A leucine on a helix of the target, a thioesterase from Kurthia sibirica, lies beneath a cluster of nonpolar side chains from the starting design, a 72-residue minibinder.

Target sequence: MYNMEKGAKFMSRLDKLLALGVEQPKSEQLLGIVFESANDGHSICKWHVTPAHLNGAGIVLGGFTTAAADVGMGYAVMSLEGMEEHFTSVSINTTFHRPGNPGEITIDTKVIRNGRTMLYLESELFQNDKLLANVTSTMMKLPIKMTH

Starting binder sequence: GDPNGKKKTARMEFKVKGKTYYVYVNFNDAMSNDDPVAVYDEGLAKIKAIADKHGVNVDDVKIKTKVYPRND

That leucine is the target's Leu20, and the binder surrounds it with Phe27, Val39, Tyr40 and Val67. Nearby, the target offers nonpolar Leu17, Ala19 and Val22, along with positively charged Arg13 and Lys16. The binder's first helix lies against this surface, while its third strand and the preceding loop form backbone hydrogen bonds with the target's N-terminal stretch. All structures and outcomes here come from computation, with nothing measured by experiment. Each mutant is made from the current lead, the best design so far, and compared with it.

As for Asp41 to Glu, the binder ends up with weaker predicted binding. On the binder's first helix, Asp41 forms a salt bridge with the target's Lys16. Glutamate keeps the bridge, but its longer side chain also comes near the target's Glu84, and repulsion between the two acids may explain the decline. Elsewhere, the binder's Asp29 gains a backbone hydrogen bond to the target's Glu23, and its Lys62 loses touch with Glu5.

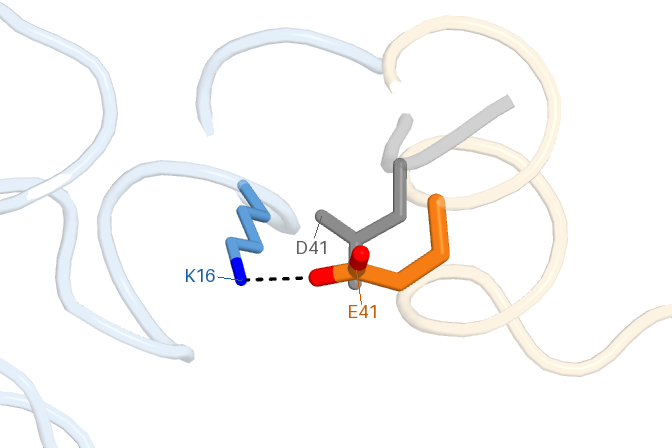
Asp41 to Glu beside Lys16, with the old side chain in gray, the new one in orange and the target's residues in blue. The close-ups each come from a single predicted structure, whose polar contacts are dashed; the text follows the consensus of the predictions, so the two can differ.

I'd call Lys66 to Met neutral for predicted binding. Both side chains rest against the target's Met1 from the binder's third strand. Methionine resembles the greasy stem of lysine, so the charged tip probably adds little. The lead keeps Lys66.

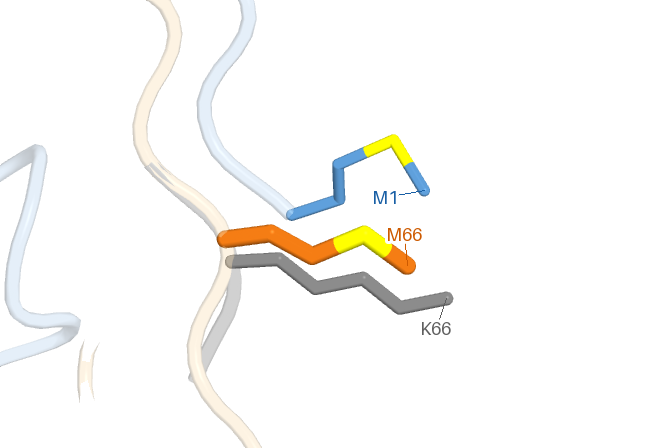
Lys66 to Met, with the target's Met1.

Next comes Val37 to Ile, and this mutant is predicted to bind about as strongly as the current lead. Valine, on the first helix, touches the target's Arg13, and isoleucine extends that reach to Lys16 and Leu17. A wider set of contacts does not guarantee a gain, and valine stays.

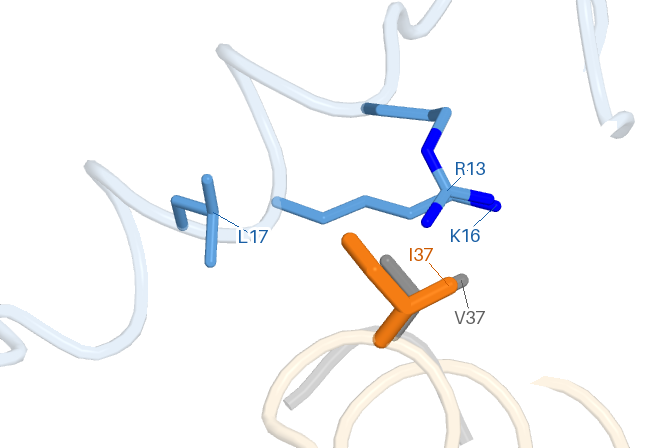
Val37 to Ile, with the target's Arg13, Lys16 and Leu17.

Introduce Val61 to Ala and what you get is no real shift in computed binding. This loop residue hydrogen-bonds to the target's Ala8 through its backbone, which alanine does equally well. That is probably why trimming the side chain costs nothing evident.

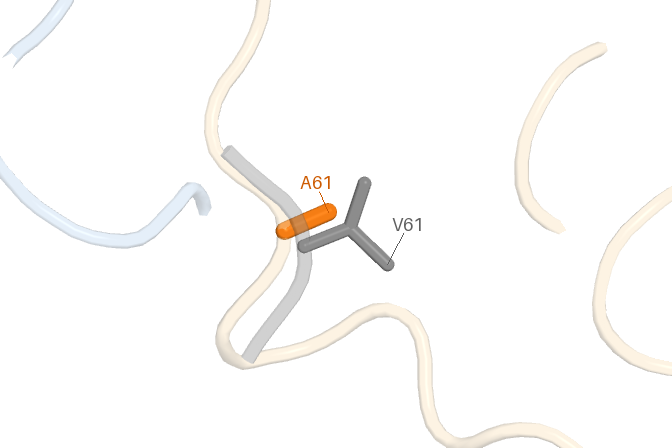
Val61 to Ala, with no target residue close enough to be drawn.

The binder bearing Val37 to Leu underperforms the current lead in the predictions. Leucine keeps valine's contact with the target's Arg13 and adds Lys16, though it does not reach Leu17 as isoleucine does. The binder's Lys64 also comes away from the target's Asn3. These small differences do not clearly explain the decline, and the starting design remains the lead.

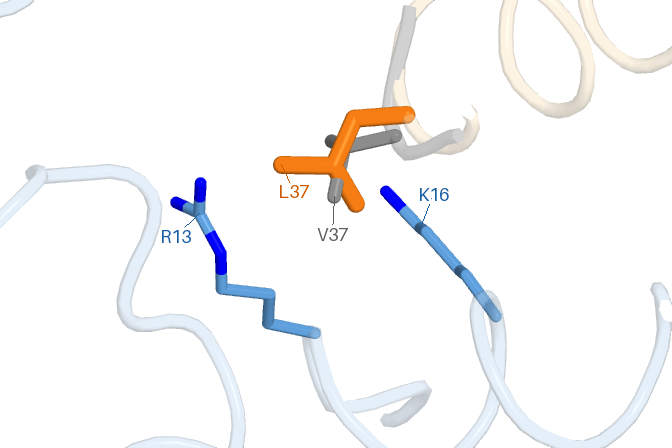
Val37 to Leu, with the target's Arg13 and Lys16.

If the binder undergoes Pro36 to Tyr, its complex with the target is expected to form more readily. Proline, early in the first helix, touches the target's Leu17 and Val22. Tyrosine keeps both and reaches Leu20 too, so a larger side chain plausibly covers this nonpolar patch better.

The neighbors adjust as well. The binder's Asn33 now meets Leu17, and its Asp34 gains a salt bridge with Arg13 and a hydrogen bond to His86, while its Asp59 loses a backbone hydrogen bond to Ala8. This mutant becomes the current lead.

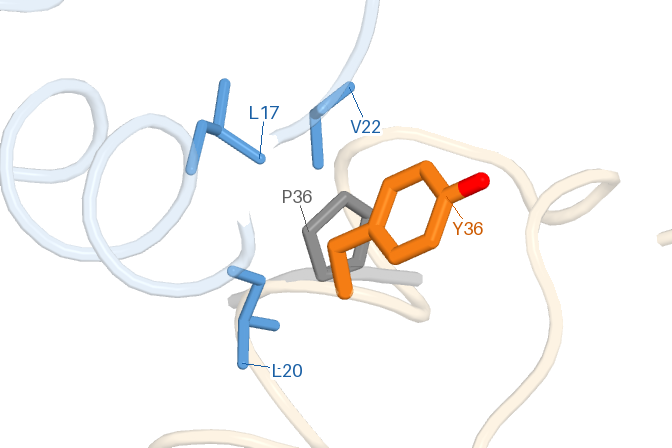
Pro36 to Tyr, with the target's Leu17, Leu20 and Val22.

As for Ala10 to Glu, the modelled binder ends up binding worse. Alanine, on the first strand, only grazes the target's Leu20. Glutamate presses against it, but the binder's Tyr40 loses its own contact with Leu20, and Lys62 parts from the target's Glu5. The likely cost is a charge crowding into a nonpolar cluster, so alanine stays.

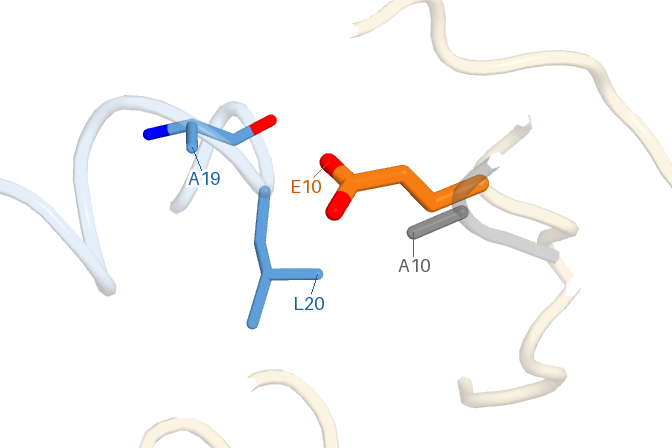
Ala10 to Glu, with the target's Ala19 and Leu20.

I'd call Tyr36 to Met a draw for predicted binding. Of tyrosine's partners on the target, Leu17, Leu20 and Val22, methionine keeps only Val22, and the binder's Val39 also slips off Leu20. The contacts do not explain why so little is lost, but the result suggests that an aromatic ring is not essential here. The lead retains tyrosine.

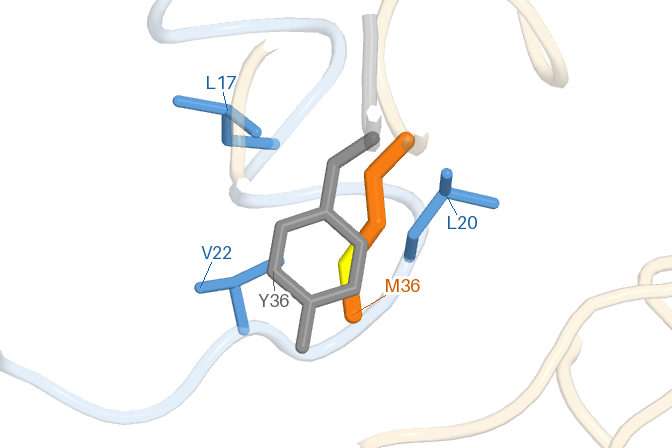
Tyr36 to Met, with the target's Leu17, Leu20 and Val22.

With Glu13 to Tyr, the mutant is computed to bind about as strongly as the current lead. Neither residue at this first-strand position makes a lasting contact with the target, which probably explains why swapping a charge for a ring matters so little. The change is not kept.

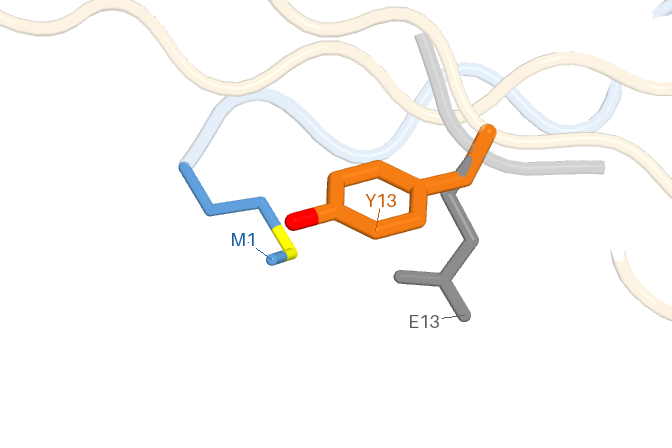
Glu13 to Tyr, with the target's Met1.

Introduce Thr65 to Tyr and predicted binding stays about where it is. Threonine, on the third strand, touches the target's Ala19 and makes a backbone hydrogen bond with Tyr2. Tyrosine keeps Ala19 and adds Met4, but the hydrogen bond goes, as does the contact between the binder's Tyr40 and Leu20. Gains and losses may cancel, and threonine stays.

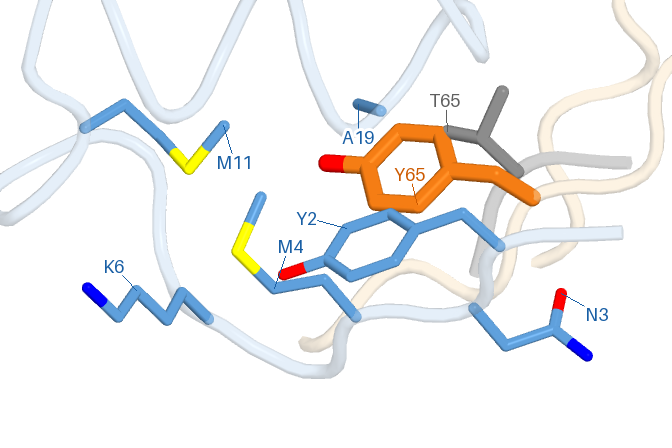
Thr65 to Tyr, with the target's Tyr2, Asn3, Met4, Lys6, Met11 and Ala19.

The binder bearing Val37 to Leu, this time alongside Tyr36, is predicted to outperform the current lead. Where valine touches only the target's Arg13, leucine now lies against Arg13, Lys16 and Leu17, although the binder's Asp34 gives up its salt bridge with Arg13. Arginine and lysine have long hydrocarbon stems, so they can make good partners for a nonpolar side chain.

Recall that the same change is unfavorable next to Pro36. Tyr36 perhaps seats the helix so that leucine fits better. Reaching Leu17 cannot be the whole story, because isoleucine does that in the starting design without benefit. The mutant with Tyr36 and Leu37 becomes the current lead.

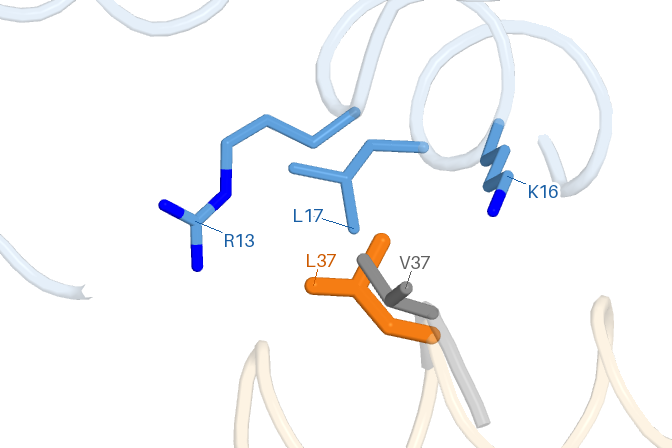
Val37 to Leu, with the target's Arg13, Lys16 and Leu17.

If the binder undergoes Lys62 to Arg, the complex is expected to form about as readily as before. This loop lysine lies against the target's Glu5 and Lys6, while arginine keeps only Lys6. Both are long and positive, and the contact with Glu5 appears to matter little. Lysine is retained.

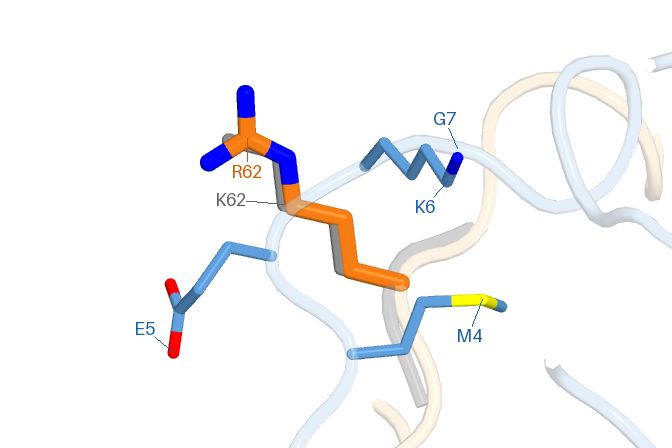
Lys62 to Arg, with the target's Met4, Glu5, Lys6 and Gly7.

As for Leu37 to Arg, the binder ends up with far worse predicted binding. Leucine's snug contacts with the target's Arg13, Lys16 and Leu17 give way to a positive charge close to Arg13. The new arginine does reach the target's Glu84 and forms a salt bridge, but the binder as a whole sits differently. Repulsion and lost nonpolar contact probably outweigh that bridge.

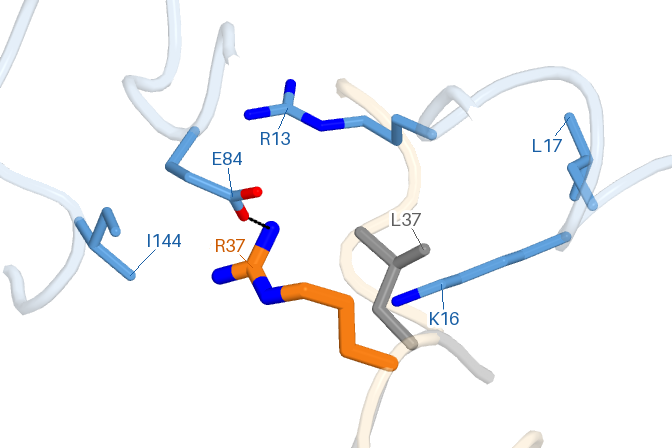
Leu37 to Arg, with the target's Arg13, Lys16, Leu17, Glu84 and Ile144.

I'd call Leu44 to Lys a heavy loser for predicted binding. Leucine, further along the first helix, only brushes the target's Ala8 and Lys16, and lysine brushes Ala8 alone. Such faint contacts do not account for so large a drop. Leucine may support the binder's own fold, or a positive charge may be unwelcome so near Lys16.

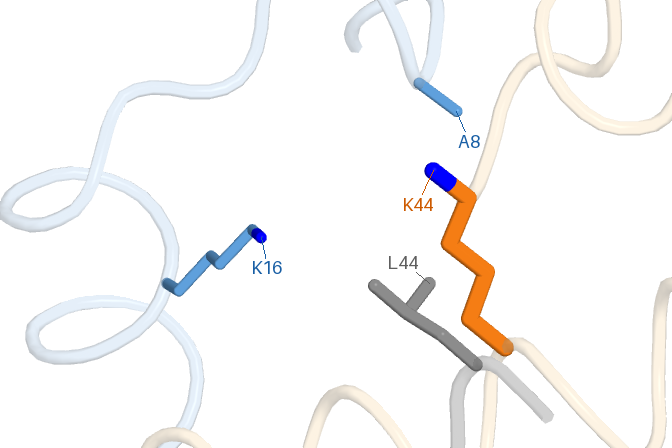
Leu44 to Lys, with the target's Ala8 and Lys16.

With Tyr36 to Glu, the mutant is predicted to bind far more weakly than the current lead. Glutamate loses the target's Leu17 and Leu20 and keeps Val22. Methionine has that same reduced contact without a penalty, albeit before Leu37 is in place. The likelier culprit is therefore the charge, which is costly to shield from water against a nonpolar patch.

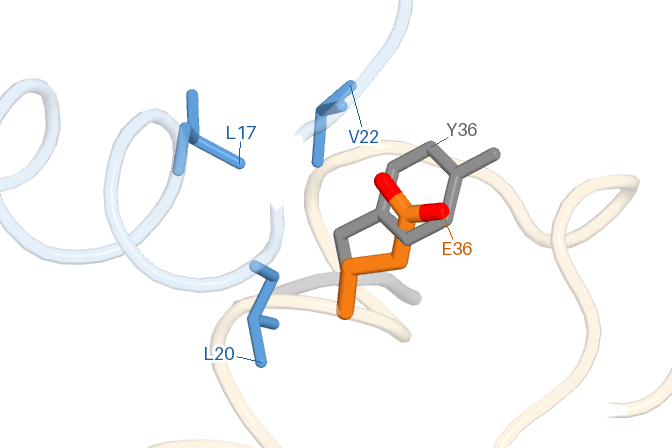
Tyr36 to Glu, with the target's Leu17, Leu20 and Val22.

Introduce Asp41 to Tyr and what you get is a decline in computed binding. Tyrosine leans on the target's Lys16 and hydrogen-bonds to both Lys16 and Glu84, but the salt bridge is gone. Taken with the glutamate mutant, this suggests that the position suits a negative charge on a side chain short enough to stay clear of Glu84. Aspartate stays.

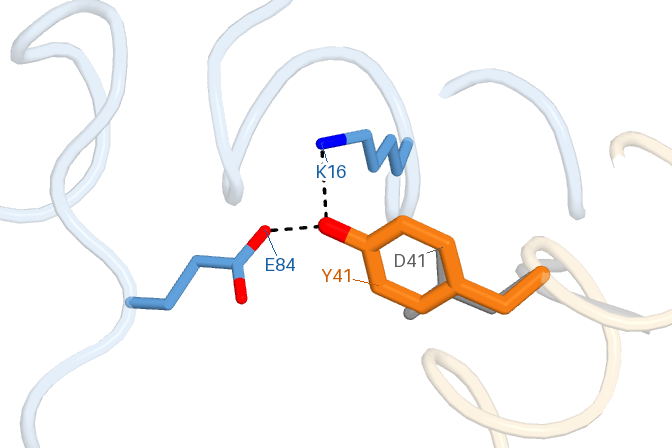
Asp41 to Tyr, with the target's Lys16 and Glu84.

The binder bearing Phe27 to Asp falls far below the current lead in the predictions. From the second strand, phenylalanine rests on the target's Leu20, whereas aspartate finds no lasting partner. The binder's Tyr36 also loses Leu17, and its Asp2 comes near the like-charged Glu23 of the target. Replacing the ring with a small acid probably breaks up the nonpolar cluster around Leu20.

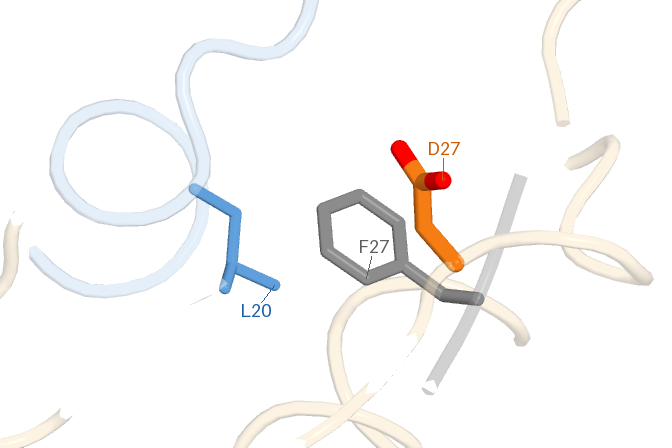
Phe27 to Asp, with the target's Leu20.

The best design overall carries Pro36 to Tyr and Val37 to Leu. It is predicted to bind far better than the starting design, and its modelled interface is a confident one.

Final binder sequence: GDPNGKKKTARMEFKVKGKTYYVYVNFNDAMSNDDYLAVYDEGLAKIKAIADKHGVNVDDVKIKTKVYPRND

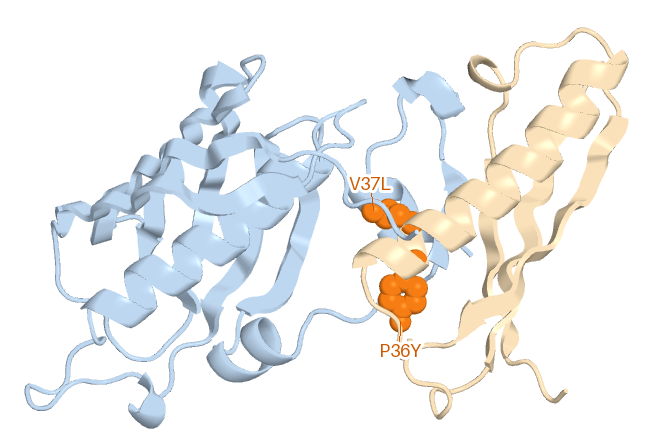
The whole final complex, with the target in pale blue, the binder in pale orange and the side chains that differ from the start as orange spheres.

The predictions favor a binder that covers the target's Leu17, Leu20 and Val22 with uncharged, largely nonpolar side chains. The binder's Phe27, Tyr36, Val39, Tyr40 and Val67 all meet at Leu20. Position 36 does best with something large and uncharged, either tyrosine or methionine. Leucine at 37 suits Leu17 and the stems of Arg13 and Lys16, with a benefit seen only once Tyr36 is present. At 41, the preference is for a short acid paired with Lys16.

Along the target's N-terminal stretch, the binder's Asp59 and Val61 supply backbone hydrogen bonds, and the side chains tried at 61, 62, 65 and 66 make little predicted difference. What the predictions disfavor is an acid at binder positions 10, 27 or 36 beside the nonpolar patch, a positive charge at 37 or 44 near the target's Arg13 and Lys16, and a longer acid at 41 that strays toward Glu84.